# Mutating a nanobody against a CHY-type domain protein

The target is a CHY-type domain-containing protein from Saccharomycetales yeasts. Its site consists mostly of N-terminal loop residues, bordered by strand and helix. All structures and binding outcomes here are computational estimates, and none has been measured.

Target sequence: MPLVLGPVVDNETRCVHYHSSLDVIAIKFKCCGRFYPCYKCHEECETHPVEKWPKAELATAQIILCGCCKSLLTFLEYSGHGDRCMSCGANFNPGCSNHYDIYFDVEKKKERITDEI

Starting nanobody: QVQLVESGGGLVQAGGSLKVSCAASGRTKYISRTAWFRQAPGKEREFVSGISRDGSTDYADSVKGRFTISRDNTKNTVSLQMDSLKPEDTAVYYCAAVMALYVTEIREEDYGYWGQGTQVTVSS

A model of the two together, with the target as the first chain:
Amino acid sequence: MPLVLGPVVDNETRCVHYHSSLDVIAIKFKCCGRFYPCYKCHEECETHPVEKWPKAELATAQIILCGCCKSLLTFLEYSGHGDRCMSCGANFNPGCSNHYDIYFDVEKKKERITDEI
Amino acid sequence: QVQLVESGGGLVQAGGSLKVSCAASGRTKYISRTAWFRQAPGKEREFVSGISRDGSTDYADSVKGRFTISRDNTKNTVSLQMDSLKPEDTAVYYCAAVMALYVTEIREEDYGYWGQGTQVTVSS
Repeated sequence: MPLVLGPVVDNETRCVHYHSSLDVIAIKFKCCGRFYPCYKCHEECETHPVEKWPKAELATAQIILCGCCKSLLTFLEYSGHGDRCMSCGANFNPGCSNHYDIYFDVEKKKERITDEI
Repeated sequence: QVQLVESGGGLVQAGGSLKVSCAASGRTKYISRTAWFRQAPGKEREFVSGISRDGSTDYADSVKGRFTISRDNTKNTVSLQMDSLKPEDTAVYYCAAVMALYVTEIREEDYGYWGQGTQVTVSS
């Protein structure tokens, strides 16, 4: 179980910035190797800027923590399974794709209605 | 954001006592653990004592039985009572805090908030 840093509000990694029922992931940051629920938590707690994960690492690096079952996922496993955890079936916030370009070296996607991590 | 300010450092004779305090401000509700570290000249910074949100405490072996960490939640203050002081306790004492979940072990590099330090000098 990795350590999750930041102002978390429950055991499923919801934080003060994103705490809907679907906000159940934490993200390992390339710049420091630490897990935070969202980029705002990282910004609040760290003094260095966010560094994006390079495209070549998105299939292999285990960088998404499912807060519901505590499984670690690669970006491709996380993003490629219909907004659900492939391990436990928990629903993820589909709006998180609006902020992928903060964390990952990917093409921007059209904004979704729901708020995201 | 959290700001930490230490106070209470000073000069004390060996065998004496001193209390250092760490006042926290800002987003203090989410602090999961506060700890004291110290650094003597020419030495690496070392853990002294910590207190977690659940009230559990721990101490470095070198200070067990002599130092007591405590927390006052109404004043957002964590204090370290230091008794039976030795010249070897001379150091700058730093307060540090972390916000975390699923804490089995927190290392020094995991603490995101640090005070400026307060000097404690124990004369022989």

Numbering is sequential along each chain and follows no antibody scheme. Mutations are always in the binder, each made on the best design so far and judged against it. Binder positions 27 and 30 lie in the CDR1 loop, and 99 to 113 in CDR3.

## Ile100 and Met101

Q: What happens with isoleucine in place of Ala100 and methionine in place of Leu101?

A: The pair is computed to be strongly unfavorable, with no reliable pose. Ala100 grazes target residues Leu3 through Gly6 and Val8, while Leu101 forms a backbone hydrogen bond with target Val4. Either mutation might disturb this close fit.

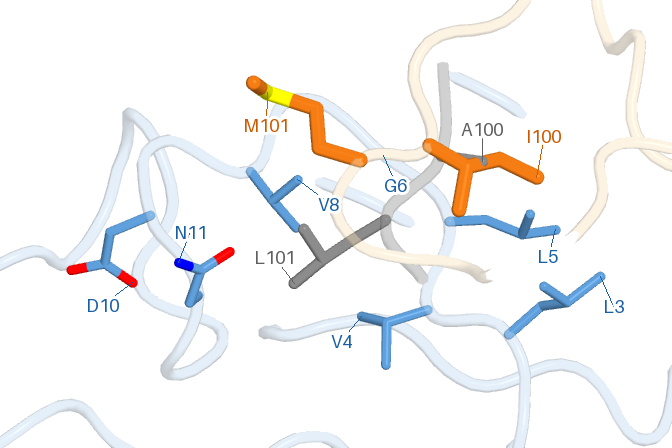
Ile100 and Met101 near target Leu3 to Gly6 and Val8, with old side chains gray, new ones orange and target residues blue. Throughout, dashed lines are the polar contacts of just the one model drawn; the description keeps to bonds found in a majority of the models.

## Tyr99 and Asn110

Q: What about tyrosine in place of Met99 and asparagine in place of Asp110?

A: A much weaker binder is expected, and its position is uncertain. Met99 lies against target Gly6 and Pro7, and Asp110 against target Leu3. The design adds a ring and removes a charge, and their effects cannot be separated.

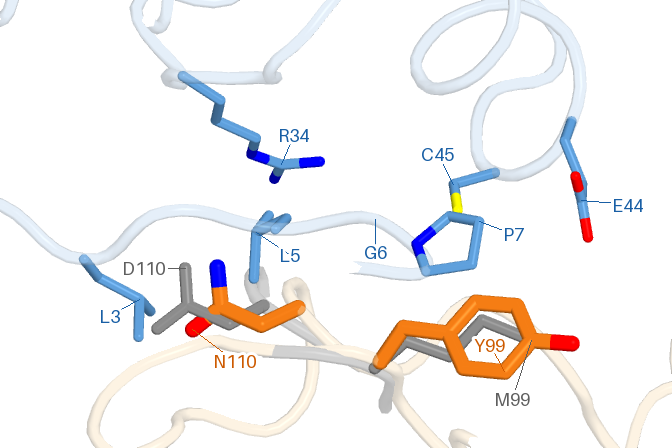
Tyr99 and Asn110 with target Leu3, Gly6, Pro7 and Arg34.

## Val30

Q: How does valine in place of Tyr30 fare?

A: It is computed to be very unfavorable, leaving no dependable pose. Tyr30 rests on target Pro7 and Val16. Valine is hydrophobic but short and branched, so it may not span them.

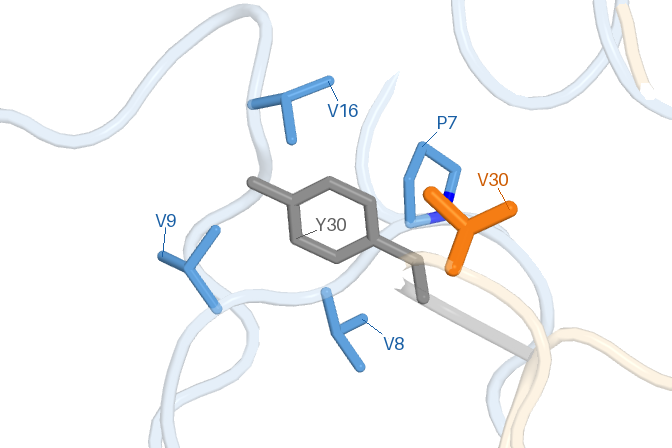
Val30, overlaid on the earlier pose, near target Pro7 and Val16.

## Thr99 and Tyr109

Q: What follows from threonine in place of Met99 and tyrosine in place of Glu109?

A: This design is expected to bind far more weakly and cannot be placed reliably. Threonine may cover target Pro7 less well than methionine. Glu109 bonds to target Arg34 through its backbone, so that contact does not explain a side-chain preference.

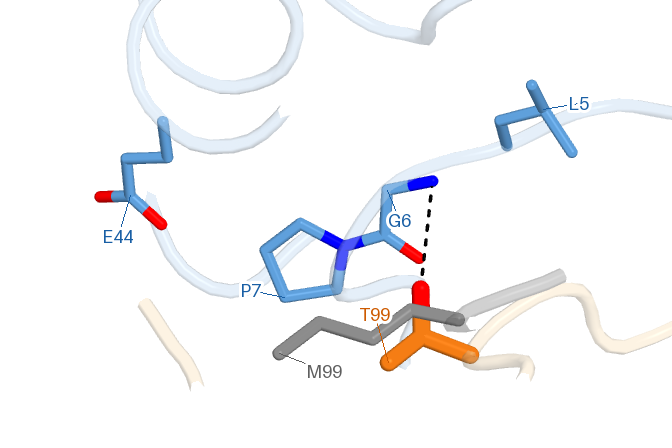
Thr99 near target Gly6 and Pro7.

## Met101

Q: What does methionine in place of Leu101 do alone?

A: It is computed to be favorable and is carried forward. Met101 keeps the backbone bond to target Val4 and the packing on Val4 and Val8, and also reaches Asn11 and Thr13. Its longer, flexible chain probably fits this loop better. This implicates Ile100 in the earlier pairing.

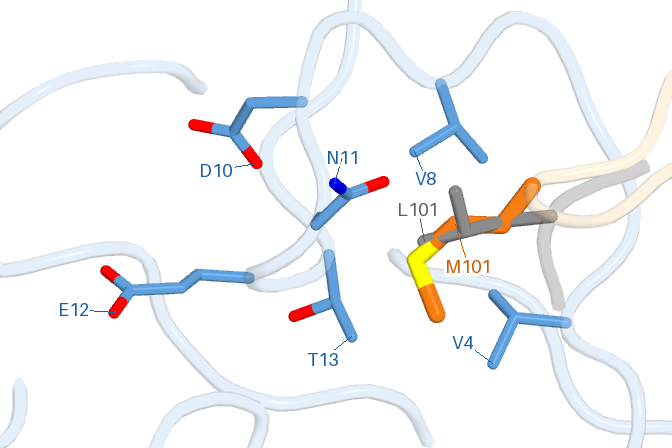
Met101 with target Val4, Val8, Asn11 and Thr13.

## Glu30 and Tyr99

Q: What comes of glutamate in place of Tyr30 and tyrosine in place of Met99?

A: The design is expected to be a stronger binder, and both mutations stay. Glu30 still meets target Pro7 and Val16, presumably through its methylene groups. Tyr99 keeps the backbone bond to target Gly6 and extends its packing to Cys45. Binder Arg27 gains target Val16, while binder Ala100 loses its packing on Leu3. Neither mutation can take sole credit, but Asn110 now looks the likelier problem in the earlier Tyr99 design.

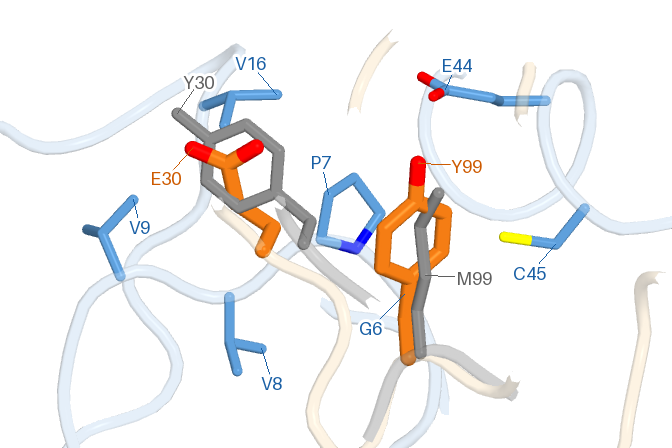
Glu30 and Tyr99 with target Gly6, Pro7, Val16 and Cys45.

## Tyr30 and Leu113

Q: How about tyrosine in place of Glu30 and leucine in place of Tyr113?

A: Together they are computed to be highly unfavorable. Tyr30 adds target Val9, but leucine cannot replace the hydrogen bond from Tyr113 to the backbone of target Glu44. Binder Gln1 also loses its backbone bond to Glu44. New contacts from binder Tyr99 to Glu44 and Tyr102 to Leu3 apparently do not compensate.

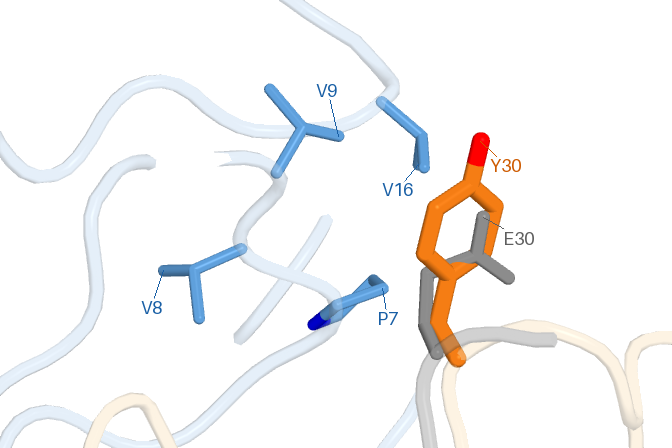
Tyr30 with target Pro7, Val9 and Val16.

## Tyr30 and Ser100

Q: And tyrosine in place of Glu30 with serine in place of Ala100?

A: A far weaker binder is expected. Tyr30 again adds target Val9, and binder Tyr99 meets Glu44, but binder Arg27 comes off Pro7 and Val16. Ser100 no longer brushes target Val8, and its hydroxyl may suit these nonpolar surroundings poorly. Either mutation could be responsible.

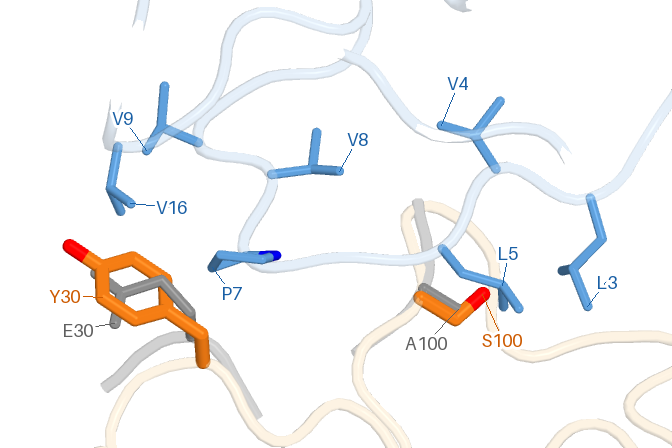
Tyr30 and Ser100 with target Leu3, Val4, Pro7, Val9 and Val16.

## Leu100 and Trp102

Q: What results from leucine in place of Ala100 and tryptophan in place of Tyr102?

A: The combination is computed to be strongly unfavorable, and no convincing complex emerges. Tyr102 touches target Met1, and Ala100 sits beside the target loop. Both grow here, though the Ile100 result suggests crowding at position 100.

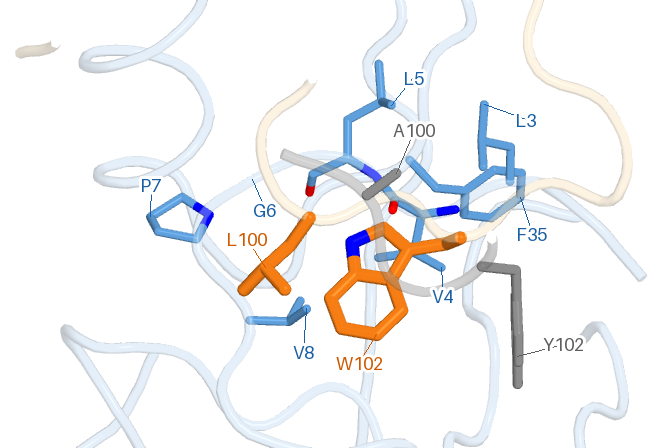
Leu100 and Trp102, overlaid on the earlier pose, near target Leu3 to Val8.

## Val106 and Ser112

Q: What is the effect of valine in place of Ile106 and serine in place of Gly112?

A: It is computed to be favorable, making this the best design so far. Val106 retains the contact with target Leu3. Where glycine has no steady contact, Ser112 touches target Cys45 and hydrogen-bonds to its backbone. Binder Asp110 gains packing on target Leu5 and a salt bridge with Arg34. These additions plausibly explain the pair's gain.

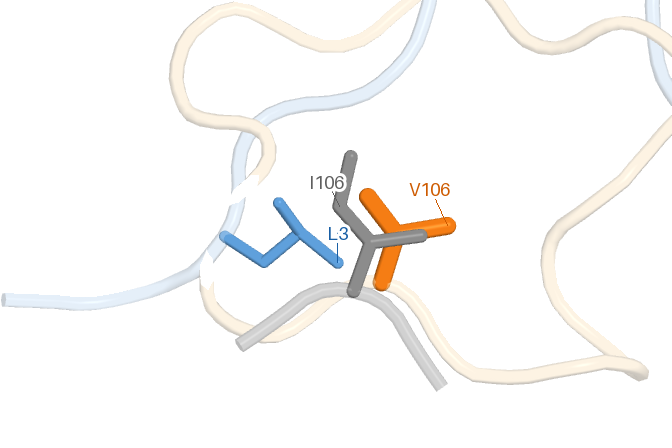
Val106 beside target Leu3.

## Ser30 and Asn112

Q: How do serine in place of Glu30 and asparagine in place of Ser112 perform?

A: The design is expected to be a much weaker binder. The short Ser30 keeps target Pro7 but misses Val16, and Asn112 touches Cys45 without the hydrogen bond. Binder Arg27 also loses Val16, and binder Asp110 loses Leu5, so both loops appear less well seated.

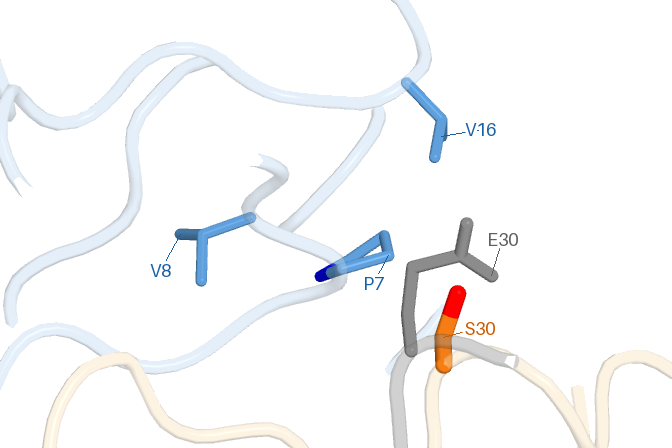
Ser30 near target Pro7 and Val16.

## Asp102 and His113

Q: What happens with aspartate in place of Tyr102 and histidine in place of Tyr113?

A: A stronger binder is expected, and both mutations are kept. Asp102 gives up target Met1 and only skims Leu3, while binder Met101 picks up Met1. Histidine can donate a hydrogen bond, and it preserves the one to the backbone of target Glu44. Binder Gln1 loses its bond to Glu44, Tyr99 its packing on Cys45, and Ser112 its bond to Cys45, so the contacts do not readily explain the gain.

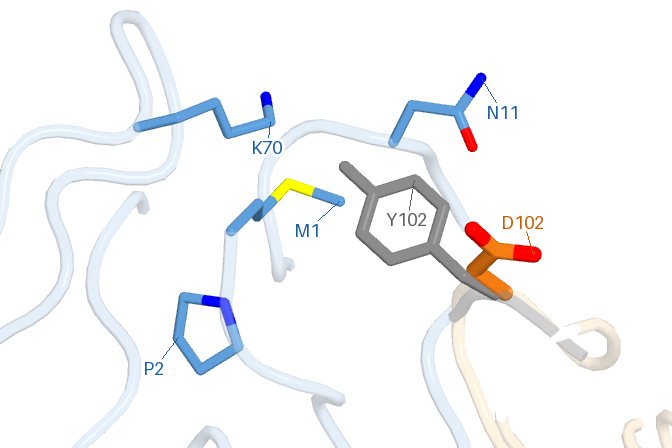
Asp102 with target Met1, Pro2, Asn11 and Lys70.

## Met102 and Met106

Q: What about methionine in place of both Asp102 and Val106?

A: This is computed to be unfavorable. Met102 reaches target Met1, Met106 stays on Leu3, and binder Tyr99 regains Cys45, while binder Asp110 loses Leu5. Extra hydrophobic surface does not seem to pay here.

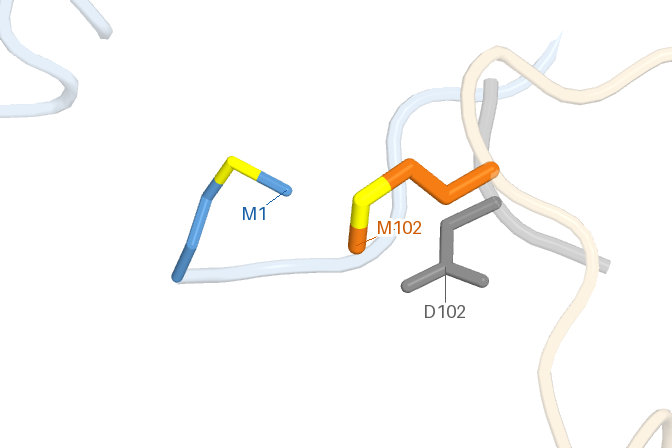
Met102 beside target Met1.

## Asp99 and Gln105

Q: What follows from aspartate in place of Tyr99 and glutamine in place of Glu105?

A: The design is expected to be a far weaker binder, with no trustworthy pose. Glu105 has only glancing contact with target Met1 and Leu3. Position 99 is the likelier cause, since a short, charged group replaces the ring on target Gly6 and Pro7.

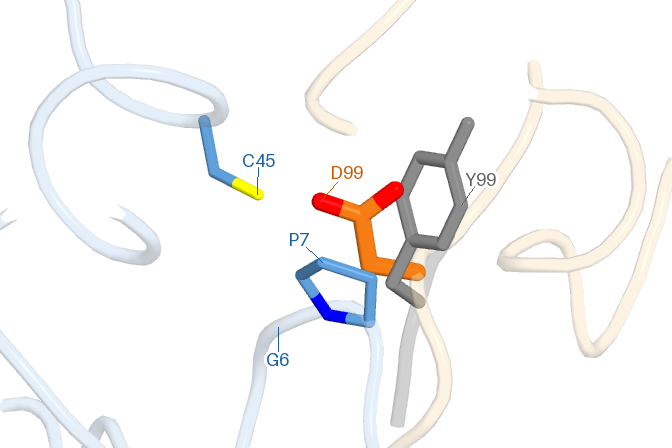
Asp99, overlaid on the earlier pose, near target Gly6, Pro7 and Cys45.

## Lys99 and Ile100

Q: How do lysine in place of Tyr99 and isoleucine in place of Ala100 fare?

A: They are computed to be very unfavorable, and the pose is unresolved. Lysine would bring charge near target Pro7, but Ile100 is already suspected of crowding, so this says little about lysine alone.

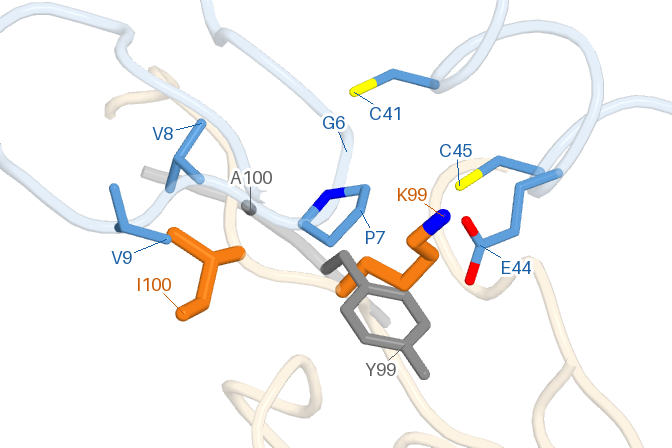
Lys99 and Ile100, overlaid on the earlier pose, near target Gly6, Pro7 and Val8.

## Gln27 and Ser106

Q: What comes of glutamine in place of Arg27 and serine in place of Val106?

A: Much weaker binding is expected, without a settled pose. Arg27 lies along target Pro7 and Val16 and forms a salt bridge with Glu44, which neutral glutamine cannot make. Serine also offers target Leu3 less nonpolar surface than valine. Either loss could matter.

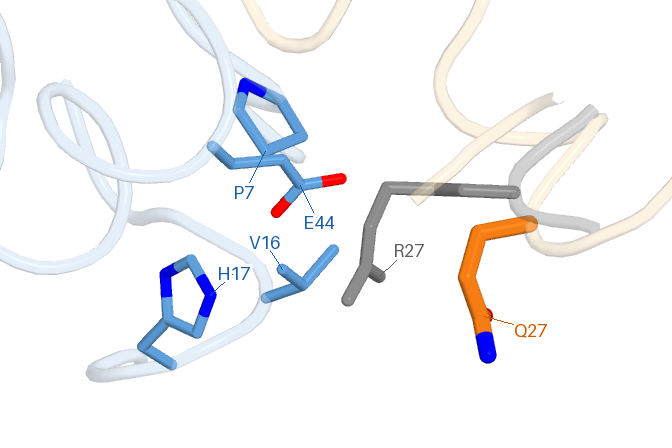
Gln27, overlaid on the earlier pose, near target Pro7, Val16 and Glu44.

## Arg30 and Asn99

Q: What results from arginine in place of Glu30 and asparagine in place of Tyr99?

A: The pair is computed to be strongly unfavorable. Both lose target Pro7, although Arg30 keeps Val16 and Asn99 keeps its backbone bond to Gly6. Binder Ala100 gains target Leu3, but binder Arg27 stops packing on Pro7, Val16 and Glu44, perhaps repelled by the new arginine.

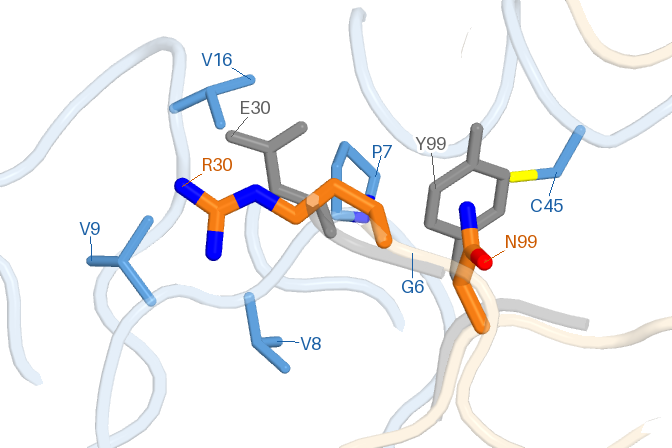
Arg30 and Asn99 with target Gly6, Pro7 and Val16.

## Met30

Q: What does methionine in place of Glu30 do?

A: It is expected to give a weaker binder. Met30 keeps target Pro7 and Val16 and adds Val9, so lost packing is not the explanation. Glutamate's charge may help position binder Arg27, though the contacts do not establish this.

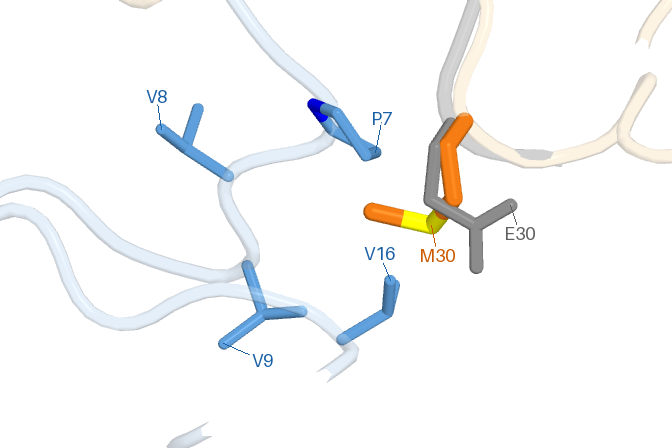
Met30 with target Pro7, Val9 and Val16.

## The resulting design and its target

The best design overall carries Glu30, Tyr99, Met101, Asp102, Val106, Ser112 and His113. Its predicted interface is confident, and it is expected to be a much stronger binder than the starting nanobody.

Final nanobody: QVQLVESGGGLVQAGGSLKVSCAASGRTKEISRTAWFRQAPGKEREFVSGISRDGSTDYADSVKGRFTISRDNTKNTVSLQMDSLKPEDTAVYYCAAVYAMDVTEVREEDYSHWGQGTQVTVSS

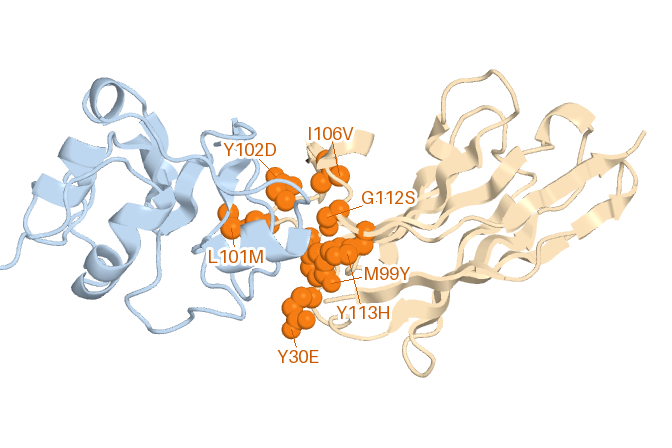
The final complex, with the target pale blue, the binder pale orange and mutated side chains as orange spheres.

The predictions favor a CDR3 that follows the target's N-terminal loop, with backbone bonds from binder positions 99 and 101 to target Gly6 and Val4. They favor a large uncharged side chain at 99 to cover target Pro7, a small alanine at 100, and a flexible methionine at 101. In CDR1, the preferred pair is Arg27, bridging to target Glu44, and Glu30, against Pro7 and Val16.

The remaining preferences rest on paired mutations and are less certain. They are a compact hydrophobic residue at binder position 106 for target Leu3, aspartate at 110 for Arg34, serine at 112 beside Cys45, and a hydrogen-bond donor at 113 for the backbone of Glu44. Aspartate is accommodated at 102.

The predictions weigh against bulk at binder position 100, short side chains at 30, small polar ones at 99, and removing the charge at 27 or 110. Extra contact alone is a poor guide, since no design that reaches target Val9 from position 30 is computed to be favorable.